Scientist: The target is a YfiR family protein from Agaribacter marinus: MLLTSALLCTAWSANAQTALSKSSKIKAAYIFNFTKYIEWPRAAFTHIETPITICVEHNPEFNDFIKALVKQRKVGKDQRSLIVRNINDANICHIAYVKSAEAHTETLLRNALVLSDMNNKHAFSAIIFFRQNDKLRFEINMVEVNRLNITISSELLKLARVK

The starting design is a 77-residue minibinder: PPLSPPRRERYFNLFYDTLDEIARAVARSGSLNSPVAVRLRRRAYRLFRYGFLDDGDDDDDEDFRFAFGFFLSLARR

The two are predicted to dock like this:
């Protein structure tokens, strides 16, 4: 019984280490801005009011930050709202940021615009964050974008490394 | 310590309102460099810092400035 209490105390110490880095906050900003330049096919939505679902891995601080960033925002010609879901709880993902690939999420990721970091690429990665001269940049894989029938504005393509 | 979620949301909403003001100012003048637009861009950058940065975070980061520019380019549309 005392050992379980000690483990809970260490869990509180680990919770203090989960403070969200500035780099992660900047990536959340990029994810939101990407949704403004992207047009999904109509078949990706069941209704005109269906929100764009942003799927992310479990990280309470990151999830709360990006939820606050997108709250009450509407994007695109259809003026869709945005919602944030844990990828393990989601039924659909329009856009997903992943740090690892797990088999149980593969169907969701196959149908999503997948964002990853260069050091943790996914088989379906369509947008990949990387660093060039210590600056955060992103690469767009047009093969994956086209497979999903997604349109990306020329304004976003001009900011990207296109492959 | 990080901002509480309701406090962070307030800064983001003020930031977005300011971006909308910039868009209207640019629509009138044709320029991000009119005196009104410059004043609004400075305000937007302060609000962006307040919503994004925690105590001790350095805002002299080129990634942070580029992210602000990303939001600002959307304000012109």
């Amino acid at each position: 019984m005392l050992l379980t209490s000690a483990l809970l105390c260490t869990a509180w110490s680990a919770n203090a280490q989960t403070a969200l880095s500035k780099s992660s906050k900047i990536k959340a900003a990029y994810i939101f801005n990407f949704t403004k330049y992207i047009e999904w096919p109509r078949a990706a939505f069941t209704h005109i009011e269906t929100p764009i679902t942003i799927c992310v891995e479990h990280n309470p601080e990151f999830n709360d930050f990006i939820k606050a960033l997108v709250k009450q925002r509407k994007v695109g010609k259809d003026q869709r709202s945005l919602i944030v879901r844990n990828i393990n709880d989601a039924n659909i993902c329009h856009i997903a940021y992943v740090k690892s690939a797990e088999a149980h999420t593969e169907t969701l990721l196959r149908n999503a615009l997948v964002l990853s970091d260069m050091n943790n690429k996914h088989a379906f990665s369509a947008i990949i964050f990387f660093r060039q001269n210590d600056k955060l940049r992103f690469e767009i894989n047009m093969v994956e974008v086209n497979r999903l029938n997604i349109t990306i504005s020329s304004e976003l393509l001009k900011l990207a490394r296109v492959k | 310590p990080p901002l509480s979620p309701p406090r962070r949301e307030r800064y983001f909403n003020l930031f977005y309102d300011t971006l909308d003001e910039i868009a209207r100012a640019v629509a009138r003048s044709g320029s991000l460099n009119s005196p009104v637009a410059v004043r609004l861009r400075r305000r937007a950058y302060r609000l962006f810092r307040y919503g994004f940065l925690d105590d001790g975070d350095d805002d002299d980061d080129e990634d942070f400035r580029f992210a602000f520019g990303f939001f600002l380019s959307l304000a012109r549309r």

Where do they meet?

Colleague: The target's site is mostly helical. It offers nonpolar surface at A29, Y30, F32, F65, A68 and L69, along with basic residues including K22, K25, K71, R73, R131 and K135. All structures and outcomes here are computed predictions, with no binding measured.

Scientist: Binder E62, in helix 3, forms a salt bridge with target K135. Is binding gained or reduced with E62->P?

Colleague: Neither; predicted binding is about the same, so the starting design remains the current lead. Proline makes no lasting target contact, which suggests this bridge is dispensable.

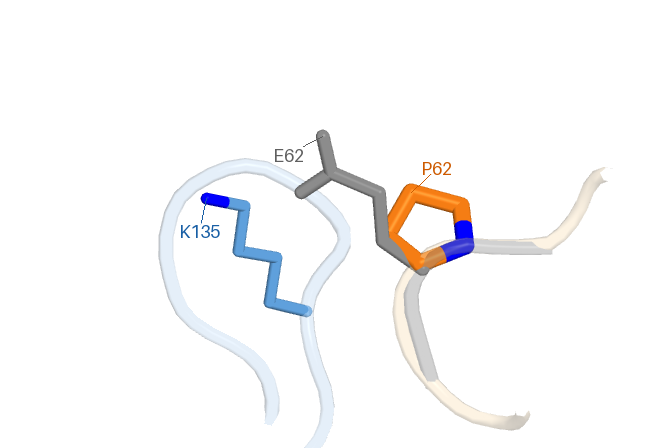
E62->P beside target K135, with the old side chain gray, the new one orange and target residues blue. Each close-up shows one of several predicted models, with close polar atoms joined by dashes; the description keeps to bonds found in a majority of the models.

Scientist: Binder Y16, in helix 1, rests against target F32 and R73 and hydrogen-bonds to the L69 backbone. Is Y16->I worth pursuing?

Colleague: No, it is predicted to bind far worse. Isoleucine keeps only the R73 contact, and binder F52 loses its backbone hydrogen bond to target K25. A short, branched side chain probably cannot fill the ring's space.

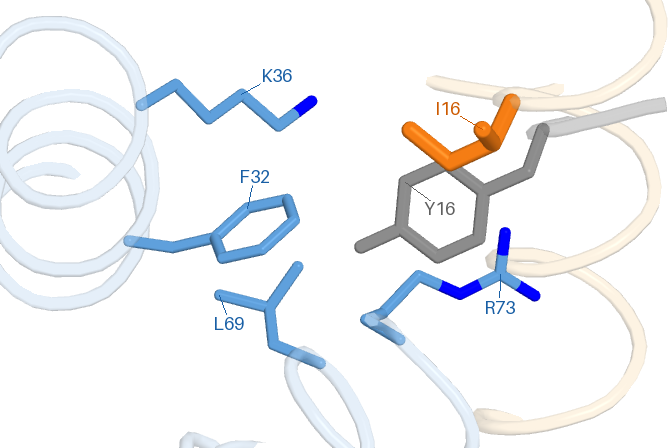
Y16->I with target F32, K36, L69 and R73.

Scientist: Binder F12, in helix 1, lies against target F65, A68 and L69. True or false: F12->Y strengthens binding.

Colleague: False; predicted binding gets weaker. Tyrosine touches the same residues, but binder Y16 loses its hydrogen bond and its contact with target R73. Fitting a hydroxyl into this nonpolar patch may unsettle the neighbours.

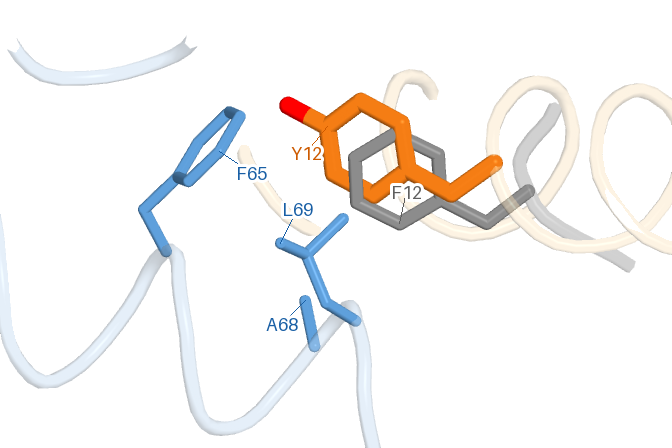
F12->Y with target F65, A68 and L69.

Scientist: Binder loop residue D58 hydrogen-bonds through its backbone to target K22. I need a binder at least as good as the current lead. Does D58->S clear that bar?

Colleague: Yes, it roughly matches it in the predictions, though it isn't kept. Serine makes the same backbone bond, which presumably doesn't need an acidic side chain.

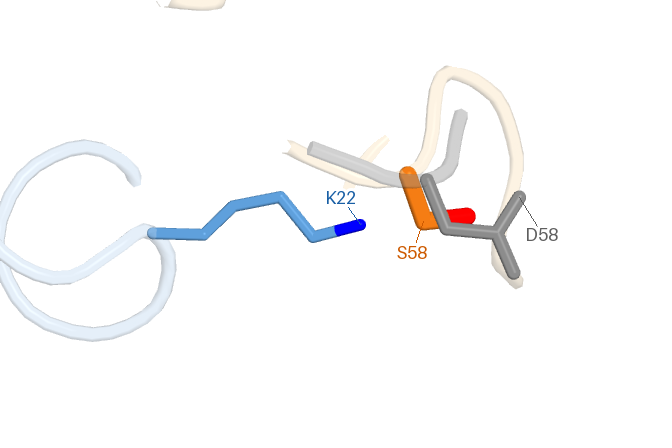
D58->S beside target K22.

Scientist: Binder loop residue L74 touches target N33, K36 and Y37, while Y16 meets target F32, L69 and R73. How would binding shift with Y16->F + L74->P?

Colleague: It is predicted to weaken greatly. The mutant cannot be placed reliably on the target, so contacts offer no explanation. Proline might distort the backbone just after helix 3, but neither change is isolated here.

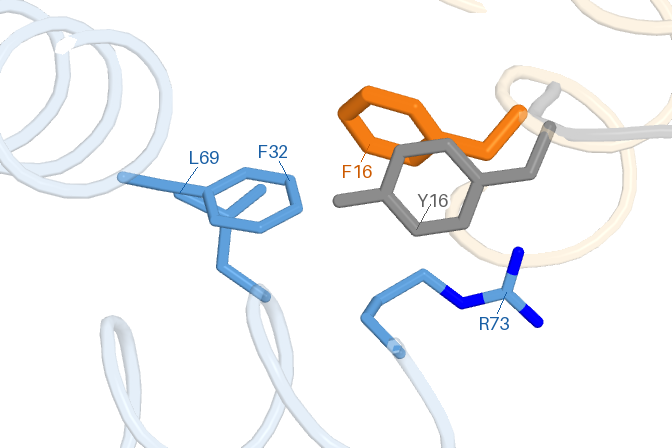
Y16->F with target F32, L69 and R73, the mutant overlaid on the earlier design's pose.

Scientist: Binder loop residue D54 pairs with target K25. Could Y16->F + D54->Q, which also alters the ring beside target F32, boost binding?

Colleague: No, it is expected to reduce binding. F16 touches target F32 and L69 without the hydrogen bond, Q54 has no stable partner, and helix 3 contacts rearrange. The lost salt bridge is a plausible cause, though the changes come together.

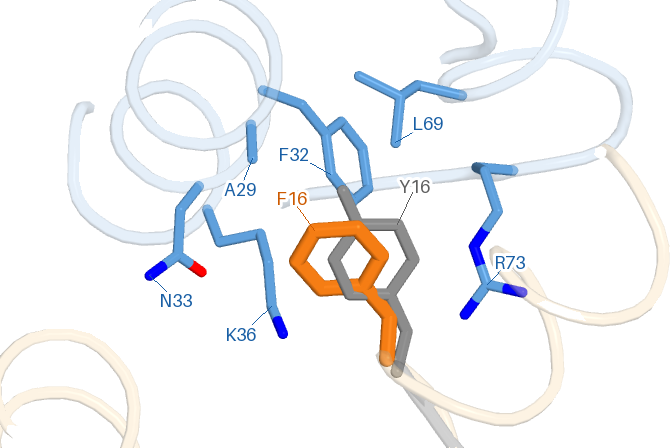
Y16->F near target F32, L69 and R73, the old binder overlaid on the new pose.

Scientist: In binder helix 3, F66 touches target Y30, and F70 touches target Y30, N33, F34, Y37, L156 and L159. Is binding gained or reduced with F66->M + F70->L?

Colleague: Gained, by prediction, and this mutant becomes the current lead. M66 only grazes target Y30, while L70 sits against Y30 and N33. The reduced contacts don't explain the gain. Smaller side chains may seat the helix more comfortably, but neither can take the credit alone.

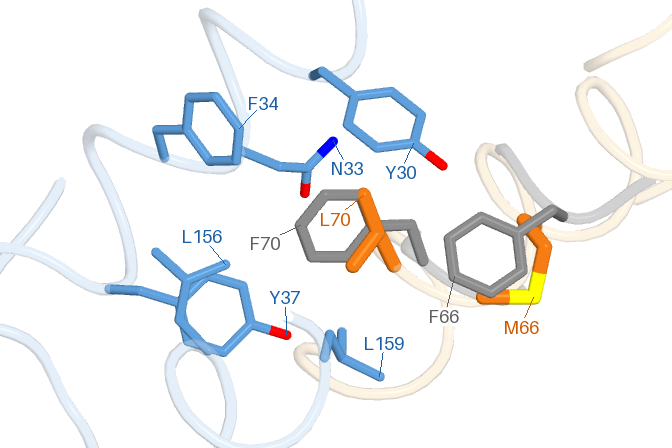
F66->M + F70->L with target Y30, N33, F34, Y37, L156 and L159.

Scientist: Is Y16->D + D54->F worth pursuing? It replaces the ring against target F32 and R73 and an acid paired with target K25.

Colleague: No, predicted binding is far worse. D16 still touches target F32 and R73 and forms salt bridges with K36 and R73, while F54 finds no lasting contact. The new charge pairs apparently cannot make up for losing the ring and the original bridge.

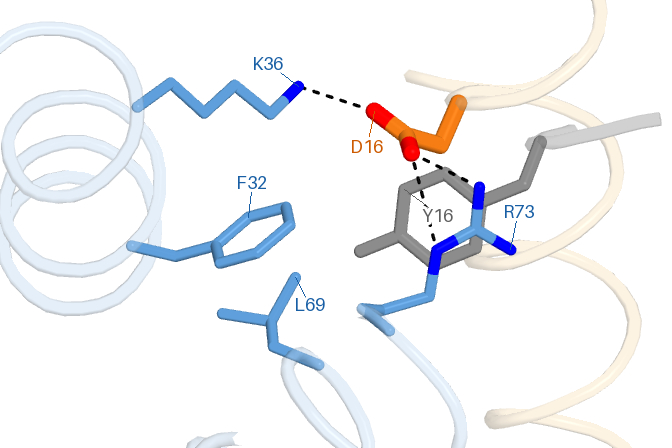
Y16->D with target F32, K36, L69 and R73.

Scientist: Binder E62 pairs with target K135. Its neighbour D63 bridges to target R131, touches I26 and L136, and hydrogen-bonds to the L136 backbone. True or false: E62->H + D63->P strengthens binding.

Colleague: False; modelled binding gets much weaker. Both new residues touch the target, but the salt bridges and hydrogen bond vanish. Since E62 is replaceable in the starting design, D63->P is the likelier cause, through lost polar bonds or a strained helix.

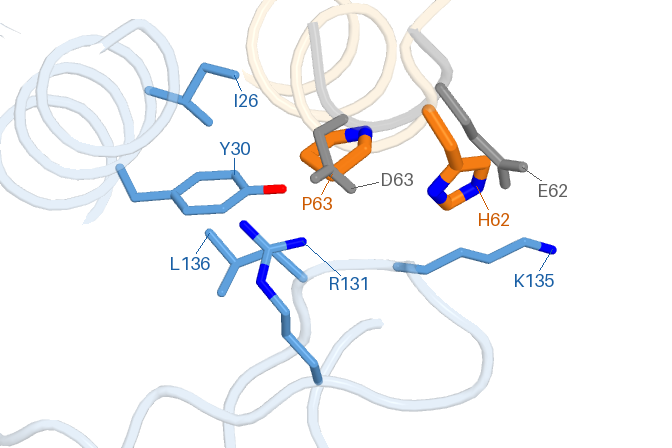
E62->H + D63->P with target I26, Y30, R131, K135 and L136.

Scientist: Binder M66 only brushes target Y30. Is M66->R at least as good as the current lead?

Colleague: Yes, predicted binding is about equal, and methionine stays. Arginine just skims target Y30, K135, L136 and R137, so it probably adds little to the interface.

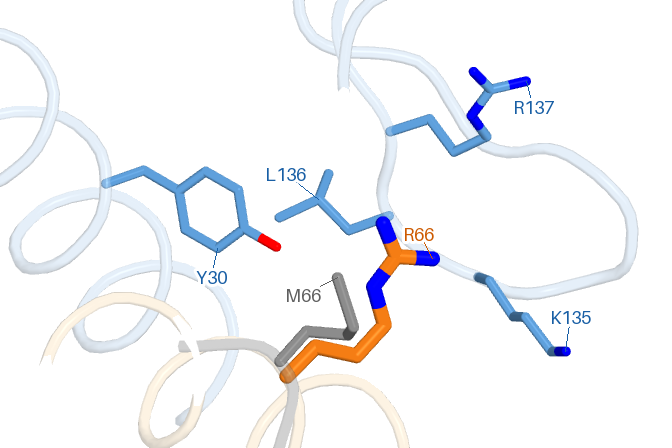
M66->R with target Y30, K135, L136 and R137.

Scientist: Binder loop residues D54 and D57 both pair with target K25, and D57 also touches target K22. How would binding shift with D54->F + D57->Y?

Colleague: It is expected to weaken. Y57 keeps the K22 contact, F54 has no steady partner, and both bridges go. Aromatic rings seem poor substitutes for negative charge beside these lysines.

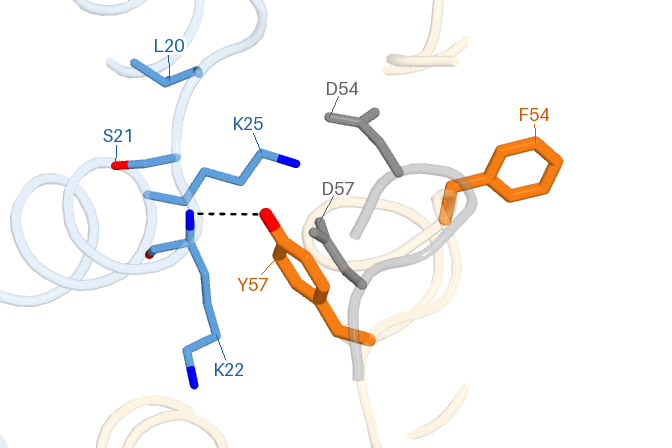
D54->F + D57->Y with target L20, S21, K22 and K25.

Scientist: Binder E9, in helix 1, touches target A68 and forms a salt bridge with K71. Could E9->I boost binding?

Colleague: No, predicted binding drops sharply. Isoleucine still touches both residues but cannot pair with the lysine, which suggests the charge is what matters here.

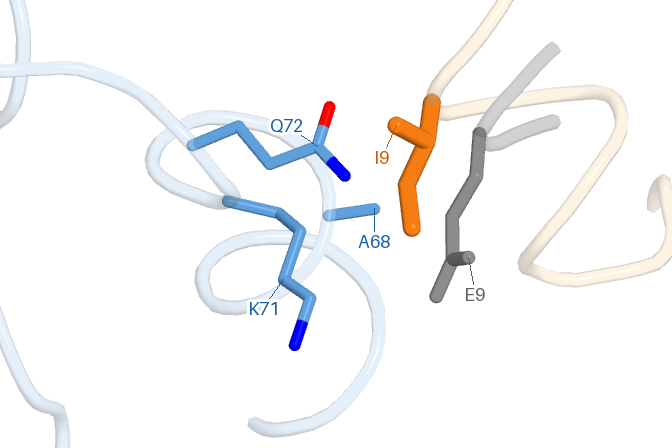
E9->I with target A68, K71 and Q72.

Scientist: Binder F12 covers target F65, A68 and L69. Is binding gained or reduced with F12->L?

Colleague: Reduced, in the predictions. Leucine keeps target A68 and L69 but loses F65. Being hydrophobic seems insufficient without the phenyl ring's reach and shape.

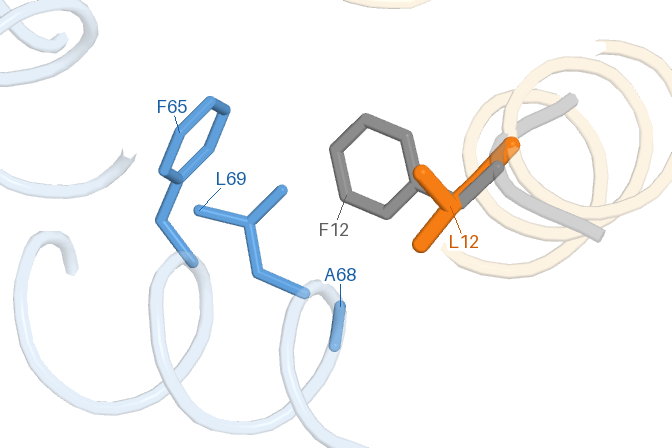
F12->L with target F65, A68 and L69.

Scientist: Binder L74 now rests on target K36 and Y37. Is L74->K worth pursuing?

Colleague: Not for binding, which is predicted to stay about level. Lysine leaves those partners and only grazes target E155, so the leucine's packing appears dispensable.

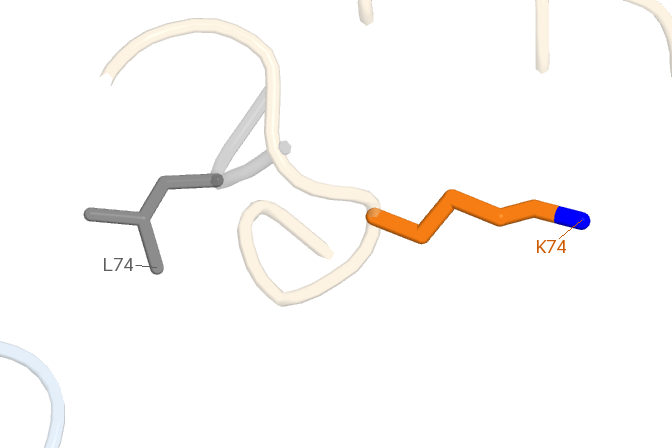
L74->K, the old binder overlaid on the new pose, with no target residue near enough to draw.

Scientist: Binder G51, in helix 2, makes only faint contact with target F65. True or false: G51->L strengthens binding.

Colleague: True, predicted binding improves, and L51 joins M66 and L70 in the current lead. Leucine only brushes target K25 and F65. Elsewhere, binder R8, D59 and A67 gain contacts with target A68, K22 and I26 respectively, while binder F52 and D57 lose their polar bonds to target K25. That exchange doesn't clearly explain the gain; replacing flexible glycine may steady the helix.

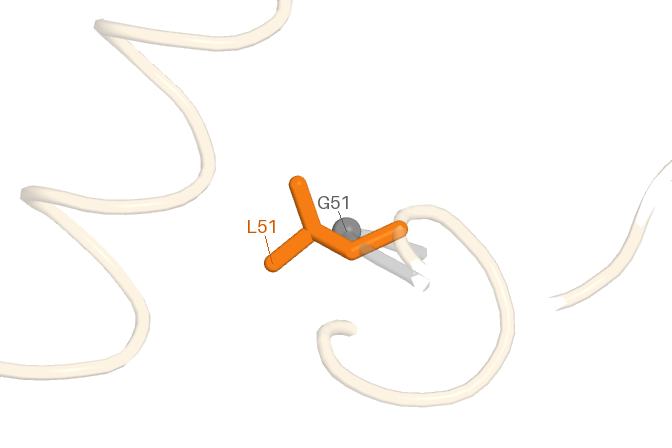
G51->L, with no target residue near enough to draw.

Scientist: Binder F71, in helix 3, lies on target A29, F32 and N33, and F12 on target F65, A68 and L69. Does F12->V + F71->Q at least match the current lead?

Colleague: No, it is predicted to fall far short. V12 misses target F65, Q71 trades its packing for a hydrogen bond to target N33, and binder Y16 loses its hydrogen bond. Removing both rings probably leaves nonpolar surface poorly covered, though their shares can't be separated.

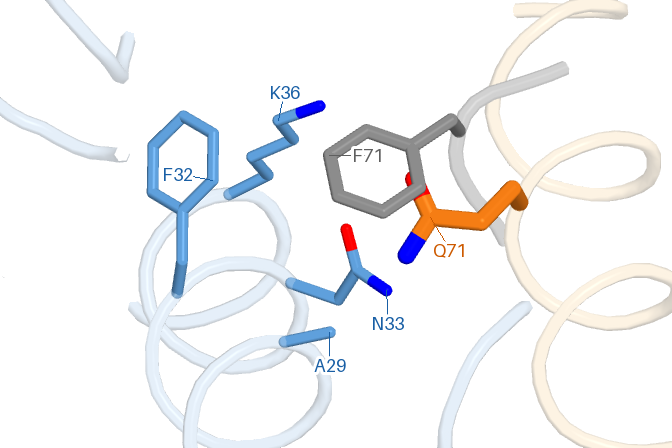
F71->Q with target A29, F32, N33 and K36.

Scientist: Binder Y16 and F71 both touch target F32. How would binding shift with Y16->Q + F71->W?

Colleague: It would likely weaken, according to the predictions. W71 keeps the old contacts and adds target L69, but Q16 touches only target R73. Losing the ring at 16 may outweigh that addition, although tryptophan could carry its own cost.

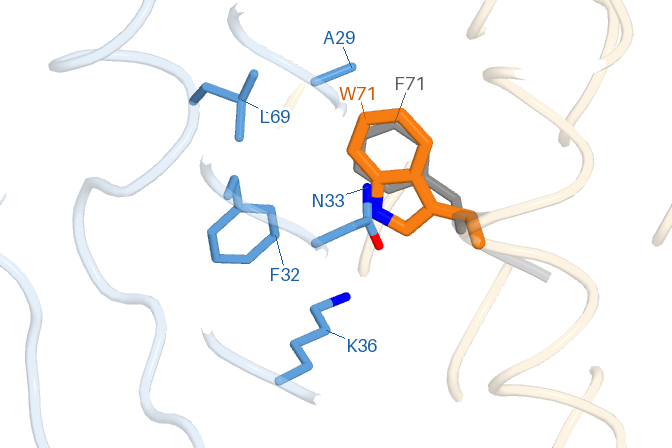
F71->W with target A29, F32, N33, K36 and L69.

Scientist: Binder Y16 still hydrogen-bonds to target L69, and M66 skims target Y30. Could Y16->F + M66->R boost binding?

Colleague: No, predicted binding stays about level, and the current lead stands. F16 touches target F32, L69 and R73 without the hydrogen bond. R66 bonds to the target's L136 backbone but sits near the like charge of R137. Since M66->R alone is roughly neutral, the ring at 16 probably matters more than its hydroxyl, though new contacts may compensate.

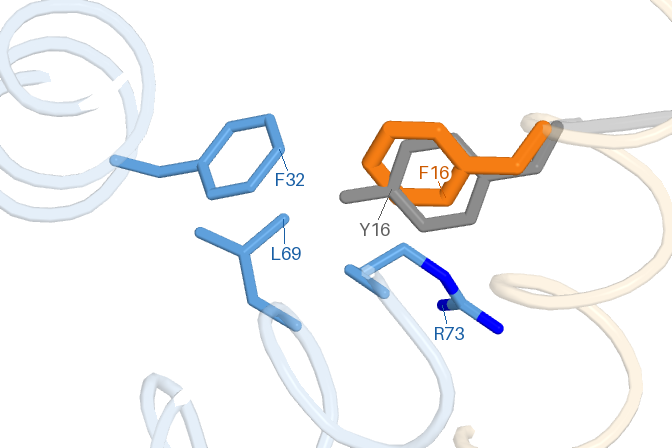
Y16->F with target F32, L69 and R73.

Scientist: Which design comes out best overall?

Colleague: The one carrying G51->L + F66->M + F70->L. It is predicted to bind better than the start, with a confidently modelled interface: PPLSPPRRERYFNLFYDTLDEIARAVARSGSLNSPVAVRLRRRAYRLFRYLFLDDGDDDDDEDFRMAFGLFLSLARR

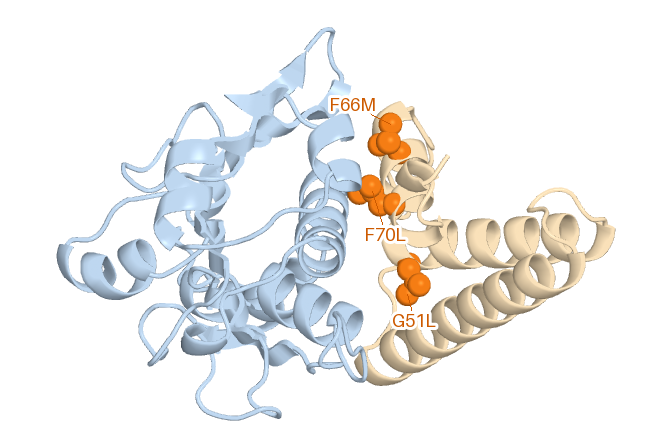
The whole final complex, with the target pale blue, the binder pale orange and the side chains that differ from the start as orange spheres.

Scientist: So what does this target want from a binder?

Colleague: The predictions favor aromatic rings on its nonpolar patches and acids facing its basic residues. On the binder, that means phenylalanine at 12, tyrosine or phenylalanine at 16, and probably phenylalanine at 71. They also favor E9 opposite target K71, and probably D54 and D63 opposite target K25 and R131. The evidence for 54, 63 and 71 comes only from paired changes.

Leucine is favored at binder position 51, as is the combination of M66 and L70, while 58, 62, 66 and 74 tolerate some variation. The predictions argue against shrinking the ring at 12 or giving it a hydroxyl, removing the ring at 16, and neutralizing the key acids. Proline at 63 or 74 is also suspect, although each appears only alongside another change.